Client: The target is a Txe/YoeB family addiction module toxin from Longimicrobium sp.

Target sequence: MSSSGSIMTAAKRRADEPATSPAVPKEDRQAIVFSRFRQDLAWWIGSSPRTALRVMRLVEEIVRDPYFGTGKPEGLKHDKLGSWSRRITDSDRLIYLVQGASVYFLAARWHYERR

Starting nanobody: QVQLQESGGGLVQAGGSLRLSCAASGSTEYVFGRGWYRQAPGKEREQVAGILTDGTTTYADSVKGRFTISRDNDTVYLQMNSLKPEDTAVYYCAAVSLGPPGGSGIYYYWGQGTQVTVSS

Structure prediction before any mutation:
Amino acid sequence: MSSSGSIMTAAKRRADEPATSPAVPKEDRQAIVFSRFRQDLAWWIGSSPRTALRVMRLVEEIVRDPYFGTGKPEGLKHDKLGSWSRRITDSDRLIYLVQGASVYFLAARWHYERR
Amino acid sequence: QVQLQESGGGLVQAGGSLRLSCAASGSTEYVFGRGWYRQAPGKEREQVAGILTDGTTTYADSVKGRFTISRDNDTVYLQMNSLKPEDTAVYYCAAVSLGPPGGSGIYYYWGQGTQVTVSS
């Protein structure tokens, strides 16, 4: 039995942060790779190595600038953590969370579709 | 499914200390964040502290310097020092998890709550 969660916020992006015109950081943010992300990447390596390469190209873009790049960066609307997504394929997304000087790579095989 | 079991609440004098514990069990492989929230009568539930899988912590401004969140395996702790009457609340531990590979959804799990009462 699962319970519906209330809001838990790990990090929140303030409105006055330089999100609308971000400068290029002096250095890449650190990548923290969560277990599900590693499992998703391994799945892509076995099933579609080309897609696995795209996942890694997105990782490189995201650590350099988590708010601009390919794959249509956008915040998850129903998520109060402030997580973000990038498109890997038509149906699969890369999910990440930005906190301070780090980016947490959460998933790389996420079906974010609306009916 | 994640189950959370809180302990350590109680009555304490102002200036005192308490340590809350929260044990997690069940399907915890995809939990990426743990935390503590509190709710005083007539007020909204508010985040007190959070901890991510790499050990990064966050704190509400009202508790910075007095409270410390930490994790040891599946148990998360909240060390509460220099307690004030305004810290009186029900404290809830929380976990945030992803679903397994191939799925979607961010899932929040809550403990039953433990009362902390700080007397002046």

Consultant: Every structure and binding effect here is a computed prediction, not a measurement.

Client: Does the binder hold on more tightly with isoleucine in place of Leu98, lysine in place of Pro101 and tyrosine in place of Ser104?

Consultant: Seemingly not; its predicted grip loosens greatly. In the parent, meaning the best design so far, Leu98 nestles against target Phe34, Arg36, Leu106 and Trp110, while Pro101 meets that arginine and Ser104 that tryptophan. The variant has no reliable pose, so its contacts are uncertain.

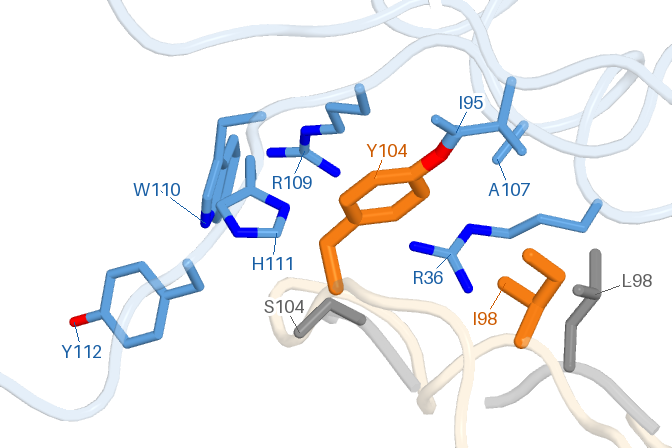
Isoleucine 98 and tyrosine 104 near target Arg36 and Trp110, with old side chains gray, new ones orange and target residues blue. These views use one predicted model apiece and draw its polar contacts as dashes; only those that persist from model to model count as bonds in the text.

Client: I'm tempted to drop the trial with tryptophan in place of Phe32, glutamine in place of Pro101 and serine in place of Tyr109. Would I miss a better binder?

Consultant: No, drop it; predicted binding declines steeply. Binder Phe32 lies against target Phe34, Leu81 and Leu106, whereas binder Tyr109 has no stable contact. Tryptophan may crowd that hydrophobic patch, but the variant cannot be placed with confidence.

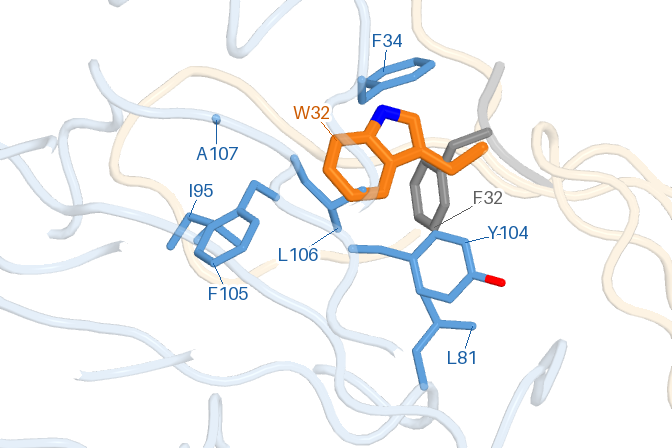
Tryptophan 32, overlaid on the parent's pose, near target Phe34, Leu81 and Leu106.

Client: Lysine in place of Leu98, alanine in place of Gly99 and valine in place of Ser104 would impair recognition. True?

Consultant: True, severely so in the prediction, and no clear pose emerges. The parent's Gly99 backbone hydrogen-bonds to target Arg36. Burying lysine's charge in the neighboring leucine's largely nonpolar site is a plausible cost, though no edit is isolated.

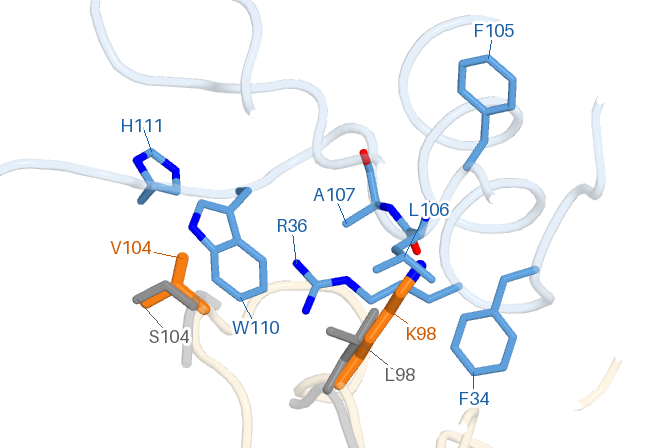
Lysine 98 and valine 104, overlaid on the parent's pose, near target Phe34 and Trp110.

Client: Is this binder improved by histidine in place of Tyr30, tyrosine in place of Ala95 and valine in place of Ser104?

Consultant: It appears not; modeled binding worsens. Binder Tyr30 rests on target Phe34 and Arg36 and hydrogen-bonds to Gln39; neither the histidine nor the new tyrosine makes lasting contact. The pose shifts, with valine meeting target His111, Tyr112 and Glu113 instead of Trp110. Despite gains elsewhere, binder Leu98 leaves target Phe34, and binder Glu29 and Gly103 lose hydrogen bonds.

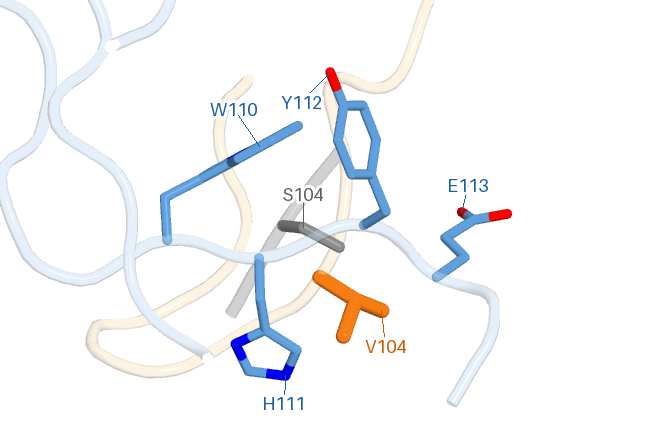
Valine 104 beside target Trp110, His111, Tyr112 and Glu113.

Client: Does the grip tighten with glycine in place of Leu52, arginine in place of Leu98 and alanine in place of Gly102?

Consultant: Seemingly not; it is predicted to loosen sharply, with no dependable pose. In the parent, Leu52 leans on target Tyr104, and Gly102 bonds backbone to backbone with target Arg109. Removing one leucine and putting a charge at the other probably sacrifices hydrophobic packing.

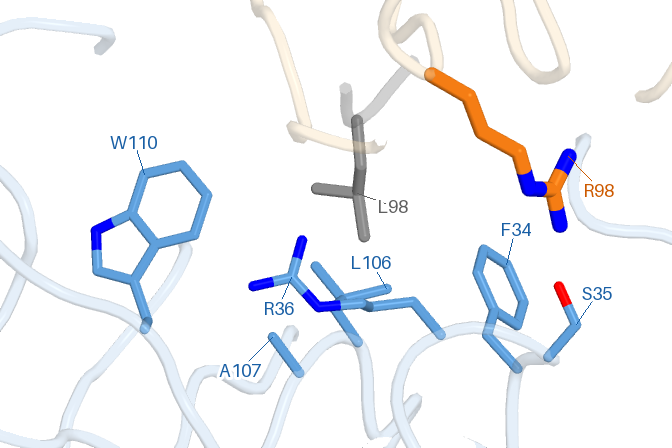
Arginine 98 near target Phe34, Arg36 and Trp110.

Client: Would I miss a better binder by dropping aspartate in place of Tyr30, methionine in place of Phe32 and phenylalanine in place of Thr56?

Consultant: No; computed binding falls a long way. The binder gives up two rings that contact target Phe34, and phenylalanine lacks the hydroxyl of Thr56, a residue that hydrogen-bonds to target Tyr104. Any of these could matter, as the new arrangement is unresolved.

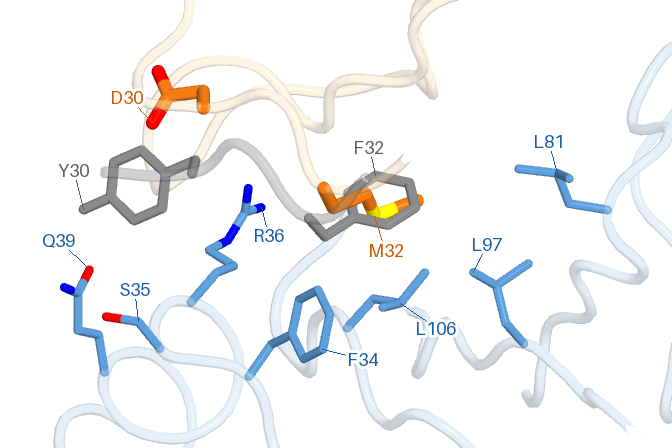
Methionine 32 and aspartate 30 near target Phe34, Gln39 and Leu81.

Client: Tryptophan in place of Tyr30, threonine in place of Leu52 and methionine in place of Asp54 would impair recognition. True?

Consultant: True, the predicted loss is large, and the pose is uncertain. Binder Leu52 and Asp54 both touch target Tyr104, the aspartate with a hydrogen bond. Tryptophan keeps position 30 aromatic but may not reproduce tyrosine's bond to target Gln39.

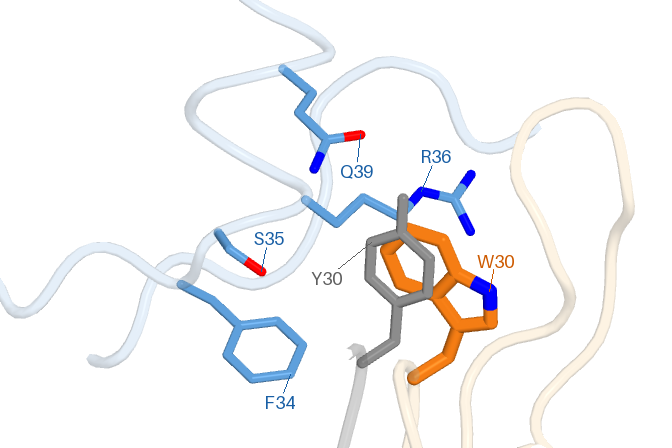
Tryptophan 30 near target Phe34, Arg36 and Gln39.

Client: Is the binder improved by glycine in place of Thr56, glycine in place of Pro100 and leucine in place of Ile106?

Consultant: It appears not; expected binding is far worse, with no settled pose. The parent's Pro100 backbone bonds to target Arg36, and its Ile106 fits against target Asp79, Leu81 and Trp110. Glycine may slacken this loop, CDR3, while leucine's different branching may spoil the fit.

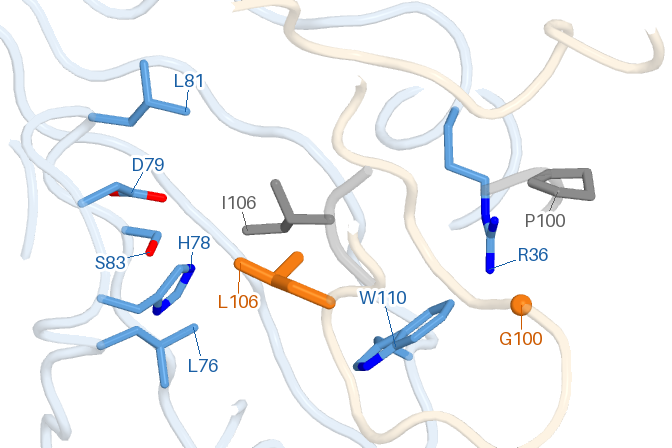
Leucine 106 and glycine 100 with target Arg36, Asp79, Leu81 and Trp110.

Client: Does the variant with phenylalanine in place of Leu98 and tyrosine in place of Gly103 hold on more tightly?

Consultant: Seemingly not; its modeled hold is much weaker and its placement doubtful. Binder Gly103 offers its backbone to target Arg36, possibly in a shape that larger residues resist. Phenylalanine stays hydrophobic but may be too broad for leucine's site.

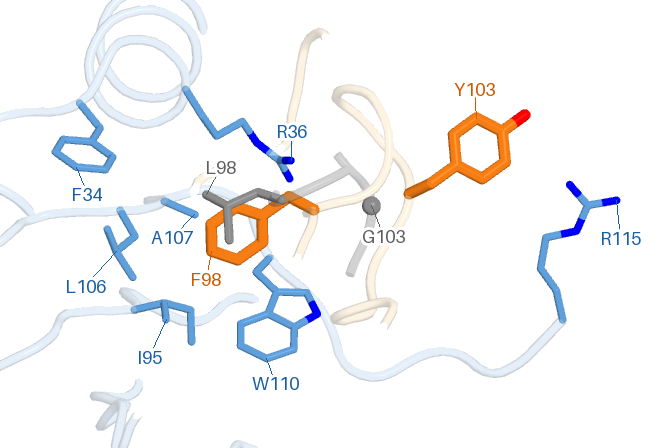
Phenylalanine 98 and tyrosine 103 near target Phe34, Arg36 and Trp110.

Client: I'm tempted to drop leucine in place of Gly33, glutamine in place of Leu98 and phenylalanine in place of Gly103. Would I miss an improvement?

Consultant: No; predicted binding declines heavily, leaving no trustworthy pose. Binder Gly33 only grazes target Met8. A polar amide beside target Phe34 and Leu106, or bulk at either glycine, could be responsible.

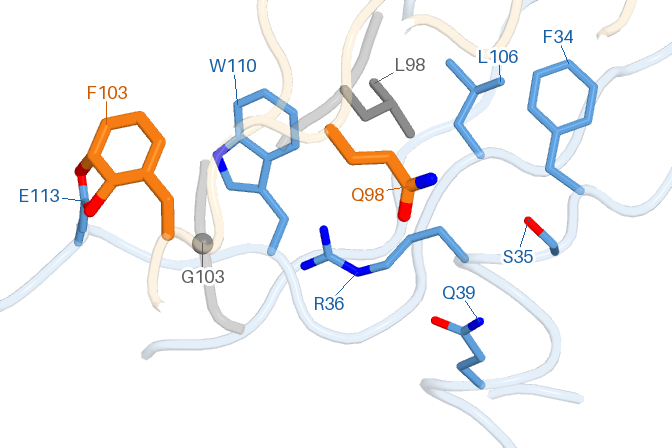
Glutamine 98 and phenylalanine 103 near target Phe34, Arg36 and Leu106.

Client: Arginine in place of Gly50 and aspartate in place of Thr56 would impair recognition. True?

Consultant: Not true; predicted recognition improves, and this becomes the parent. Where glycine makes no regular contact, arginine reaches target Leu81 and hydrogen-bonds to Gln99. Binder position 56 switches its bond from target Tyr104 to Gln99, and binder Thr58 joins in as the pose shifts. This polar network may outweigh binder Glu29's lost bond to target Gln39 and binder Ile106's lost packing against Leu81.

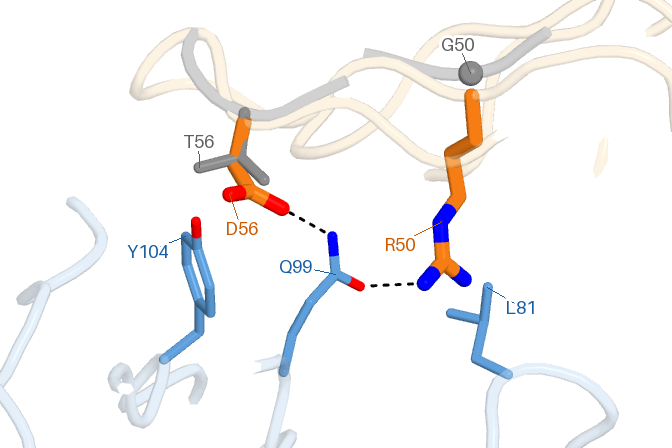
Aspartate 56 and arginine 50 with target Leu81, Gln99 and Tyr104.

Client: Is this parent improved by aspartate in place of Tyr30, phenylalanine in place of Gly102 and serine in place of Gly105?

Consultant: It appears not; computed binding worsens greatly, and the new contacts are unclear. Aspartate may be too short to replace tyrosine against target Arg36 and Gln39, and phenylalanine may disturb the backbone bond to target Arg109. Binder Gly105 merely brushes target Trp110.

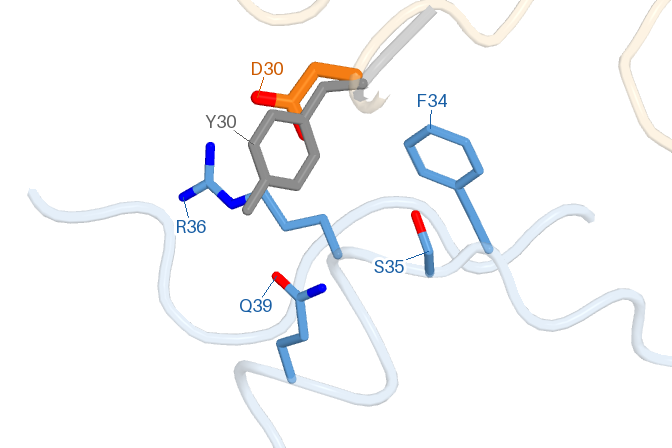
Aspartate 30, overlaid on the parent's pose, near target Arg36 and Gln39.

Client: Does the binder hold tighter with asparagine in place of Asp56, glutamate in place of Leu98 and arginine in place of Ser104?

Consultant: Seemingly not; its expected grip is far looser, without a convincing pose. Asparagine could in principle still bond to target Gln99, so I suspect the new charges, especially glutamate among target Phe34, Leu106 and Trp110.

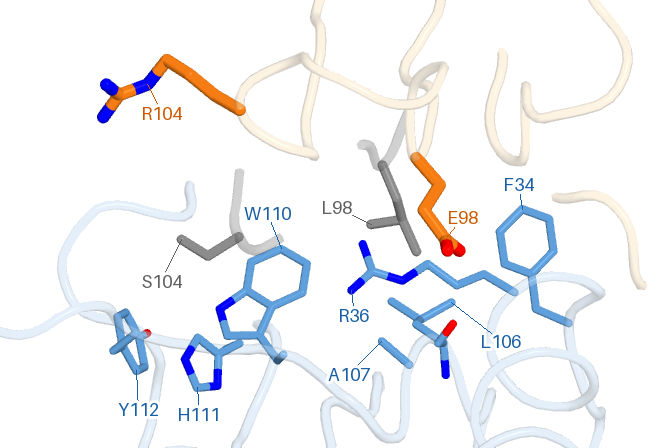
Glutamate 98 and arginine 104, overlaid on the parent's pose, near target Phe34 and Trp110.

Client: Would dropping tryptophan in place of Leu98 and arginine in place of Gly105 mean missing a better binder?

Consultant: No, drop them; modeled binding plunges. Both edits add bulk beside target Trp110, which leucine presses against and glycine skims. Crowding is plausible, but the pose is too uncertain to confirm it.

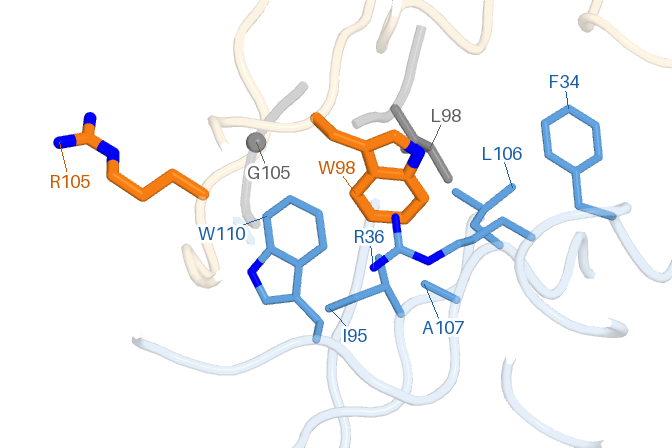
Tryptophan 98 and arginine 105 near target Phe34, Leu106 and Trp110.

Client: Isoleucine in place of Val31, glutamine in place of Thr58 and leucine in place of Tyr108 would impair recognition. True?

Consultant: True, predicted recognition suffers. Binder positions 58 and 56 both lose hydrogen bonds to target Gln99, a likely cost, and binder Arg50 slips off target Leu81. Leucine lacks tyrosine's light touch on target Asp79 to Leu81, while isoleucine, like valine, hardly reaches target Phe34.

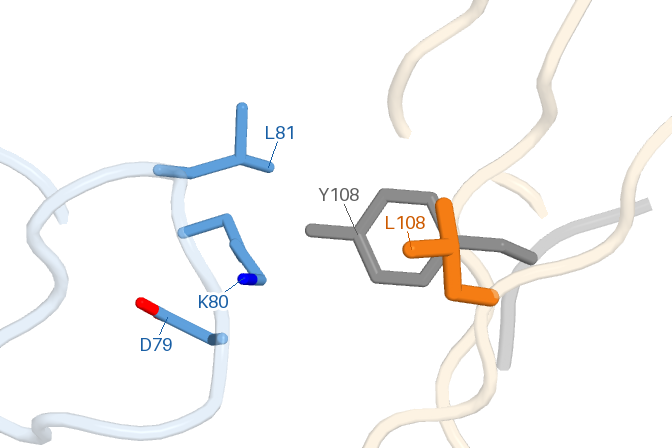
Leucine 108 with target Asp79, Lys80 and Leu81.

Client: Is the binder improved by leucine in place of Asp54 and glycine in place of Asp56?

Consultant: It appears not; predicted binding is about the same, so the parent stays. Leucine keeps contact with target Ile32 but loses Tyr104. Glycine trades the bond to target Gln99 for a backbone bond to Tyr104, while binder Leu52 and Thr57 pick up Gln99. These exchanges seem to cancel.

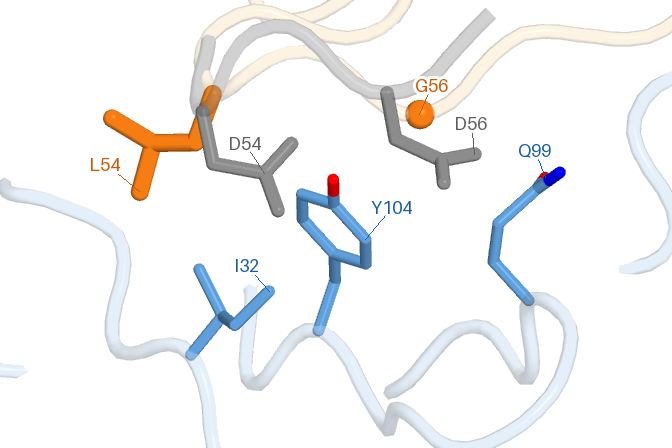
Leucine 54 and glycine 56 with target Ile32, Gln99 and Tyr104.

Client: Does the grip tighten with serine in place of Glu29, glutamine in place of Arg50 and valine in place of Tyr108?

Consultant: Seemingly not; the computed grip weakens drastically, with no firm placement. The parent's Glu29 and Tyr108 make only glancing contacts, so suspicion falls on losing arginine's reach to target Leu81 and Gln99, though this trial doesn't isolate it.

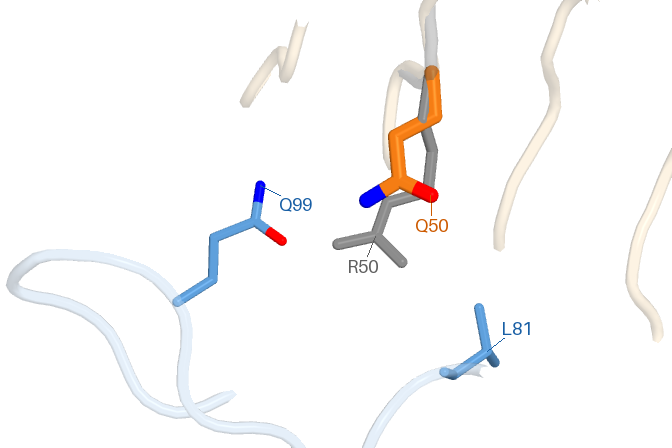
Glutamine 50, overlaid on the parent's pose, near target Leu81 and Gln99.

Client: I'm tempted to drop serine in place of Thr53, glycine in place of Asp54 and asparagine in place of Val96. Would I miss a better binder?

Consultant: Yes, keep it as the new parent; it is predicted to bind better. Serine retains contact with target Phe34, and asparagine with target Leu81. Aspartate's packing against target Ile32 and Tyr104 goes, but the backbones of binder Gly54 and Asp56 now bond to that tyrosine. Binder Asp56 loses its bond to target Gln99, which binder Leu52 now touches, and binder Arg50 exchanges packing against Leu81 for a bond to its backbone. Smaller side chains may let this loop, CDR2, settle better.

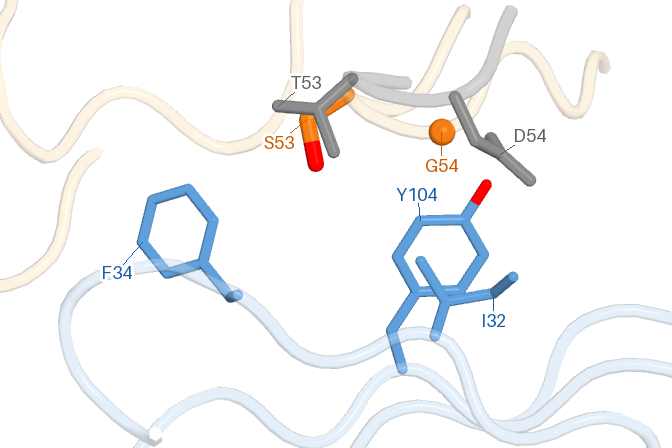
Glycine 54 and serine 53 with target Ile32, Phe34 and Tyr104.

Client: Alanine in place of Gly33, alanine in place of Gly99 and valine in place of Gly105 would impair recognition. True?

Consultant: Not true; modeled recognition improves, and these edits carry forward. Their own contacts don't explain it: position 33 still has no steady partner, 99 keeps its backbone bond to target Arg36, and 105 still grazes target Trp110. Elsewhere, binder Ser104, Ile106 and Tyr108 gain contacts with target His111, Leu81 and the Asp79 backbone, respectively. Replacing glycines may stiffen the loops.

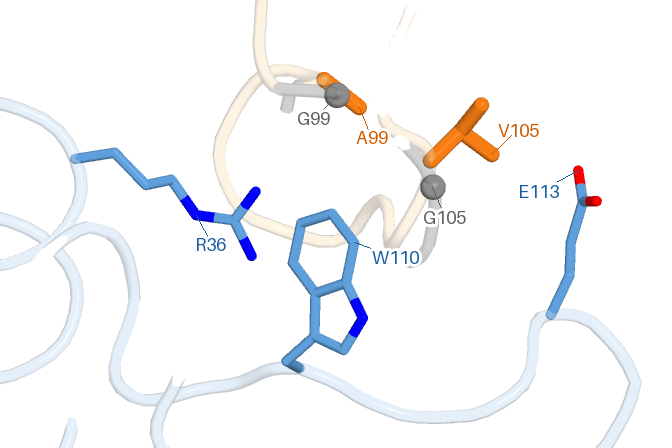
Alanine 99 and valine 105 near target Arg36 and Trp110.

Client: Which design is best overall?

Consultant: That one, predicted to bind far better than the start, with a confidently modeled interface. It carries Ala33, Arg50, Ser53, Gly54, Asp56, Asn96, Ala99 and Val105.

Final sequence: QVQLQESGGGLVQAGGSLRLSCAASGSTEYVFARGWYRQAPGKEREQVARILSGGDTTYADSVKGRFTISRDNDTVYLQMNSLKPEDTAVYYCAANSLAPPGGSVIYYYWGQGTQVTVSS

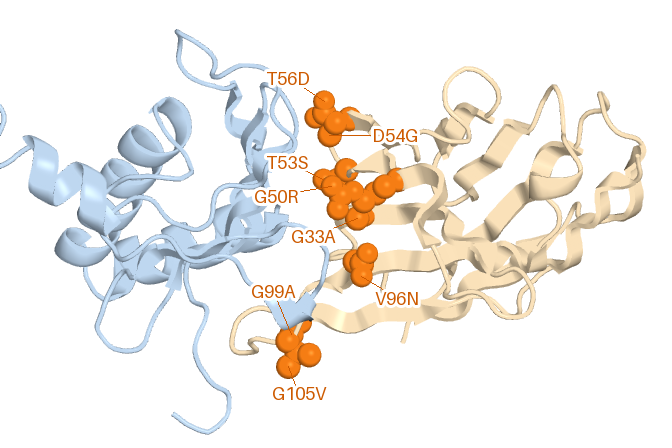
The final complex, with the target pale blue, the binder pale orange and side chains that differ from the start as orange spheres.

Client: What does this target want from a binder?

Consultant: The predictions favor a hydrophobic center, with binder Phe32, Leu98 and Ile106 covering target Phe34, Leu81, Leu106 and Trp110. Beside it, binder Tyr30 supplies a ring and a hydrogen bond to target Gln39, while the binder backbone at 99, 100 and 103 holds target Arg36. In CDR2, they favor a long hydrogen-bond donor at 50, leucine at 52, small residues at 53 and 54, and short polar ones at 56 and 58, around target Gln99 and Tyr104.

They disfavor charged, polar, bulkier or differently branched residues at binder position 98, replacing Tyr30 or Phe32, and rings at 102 or 103. Positions 54 and 56 look more forgiving. Every trial combines edits, so these preferences remain inferences.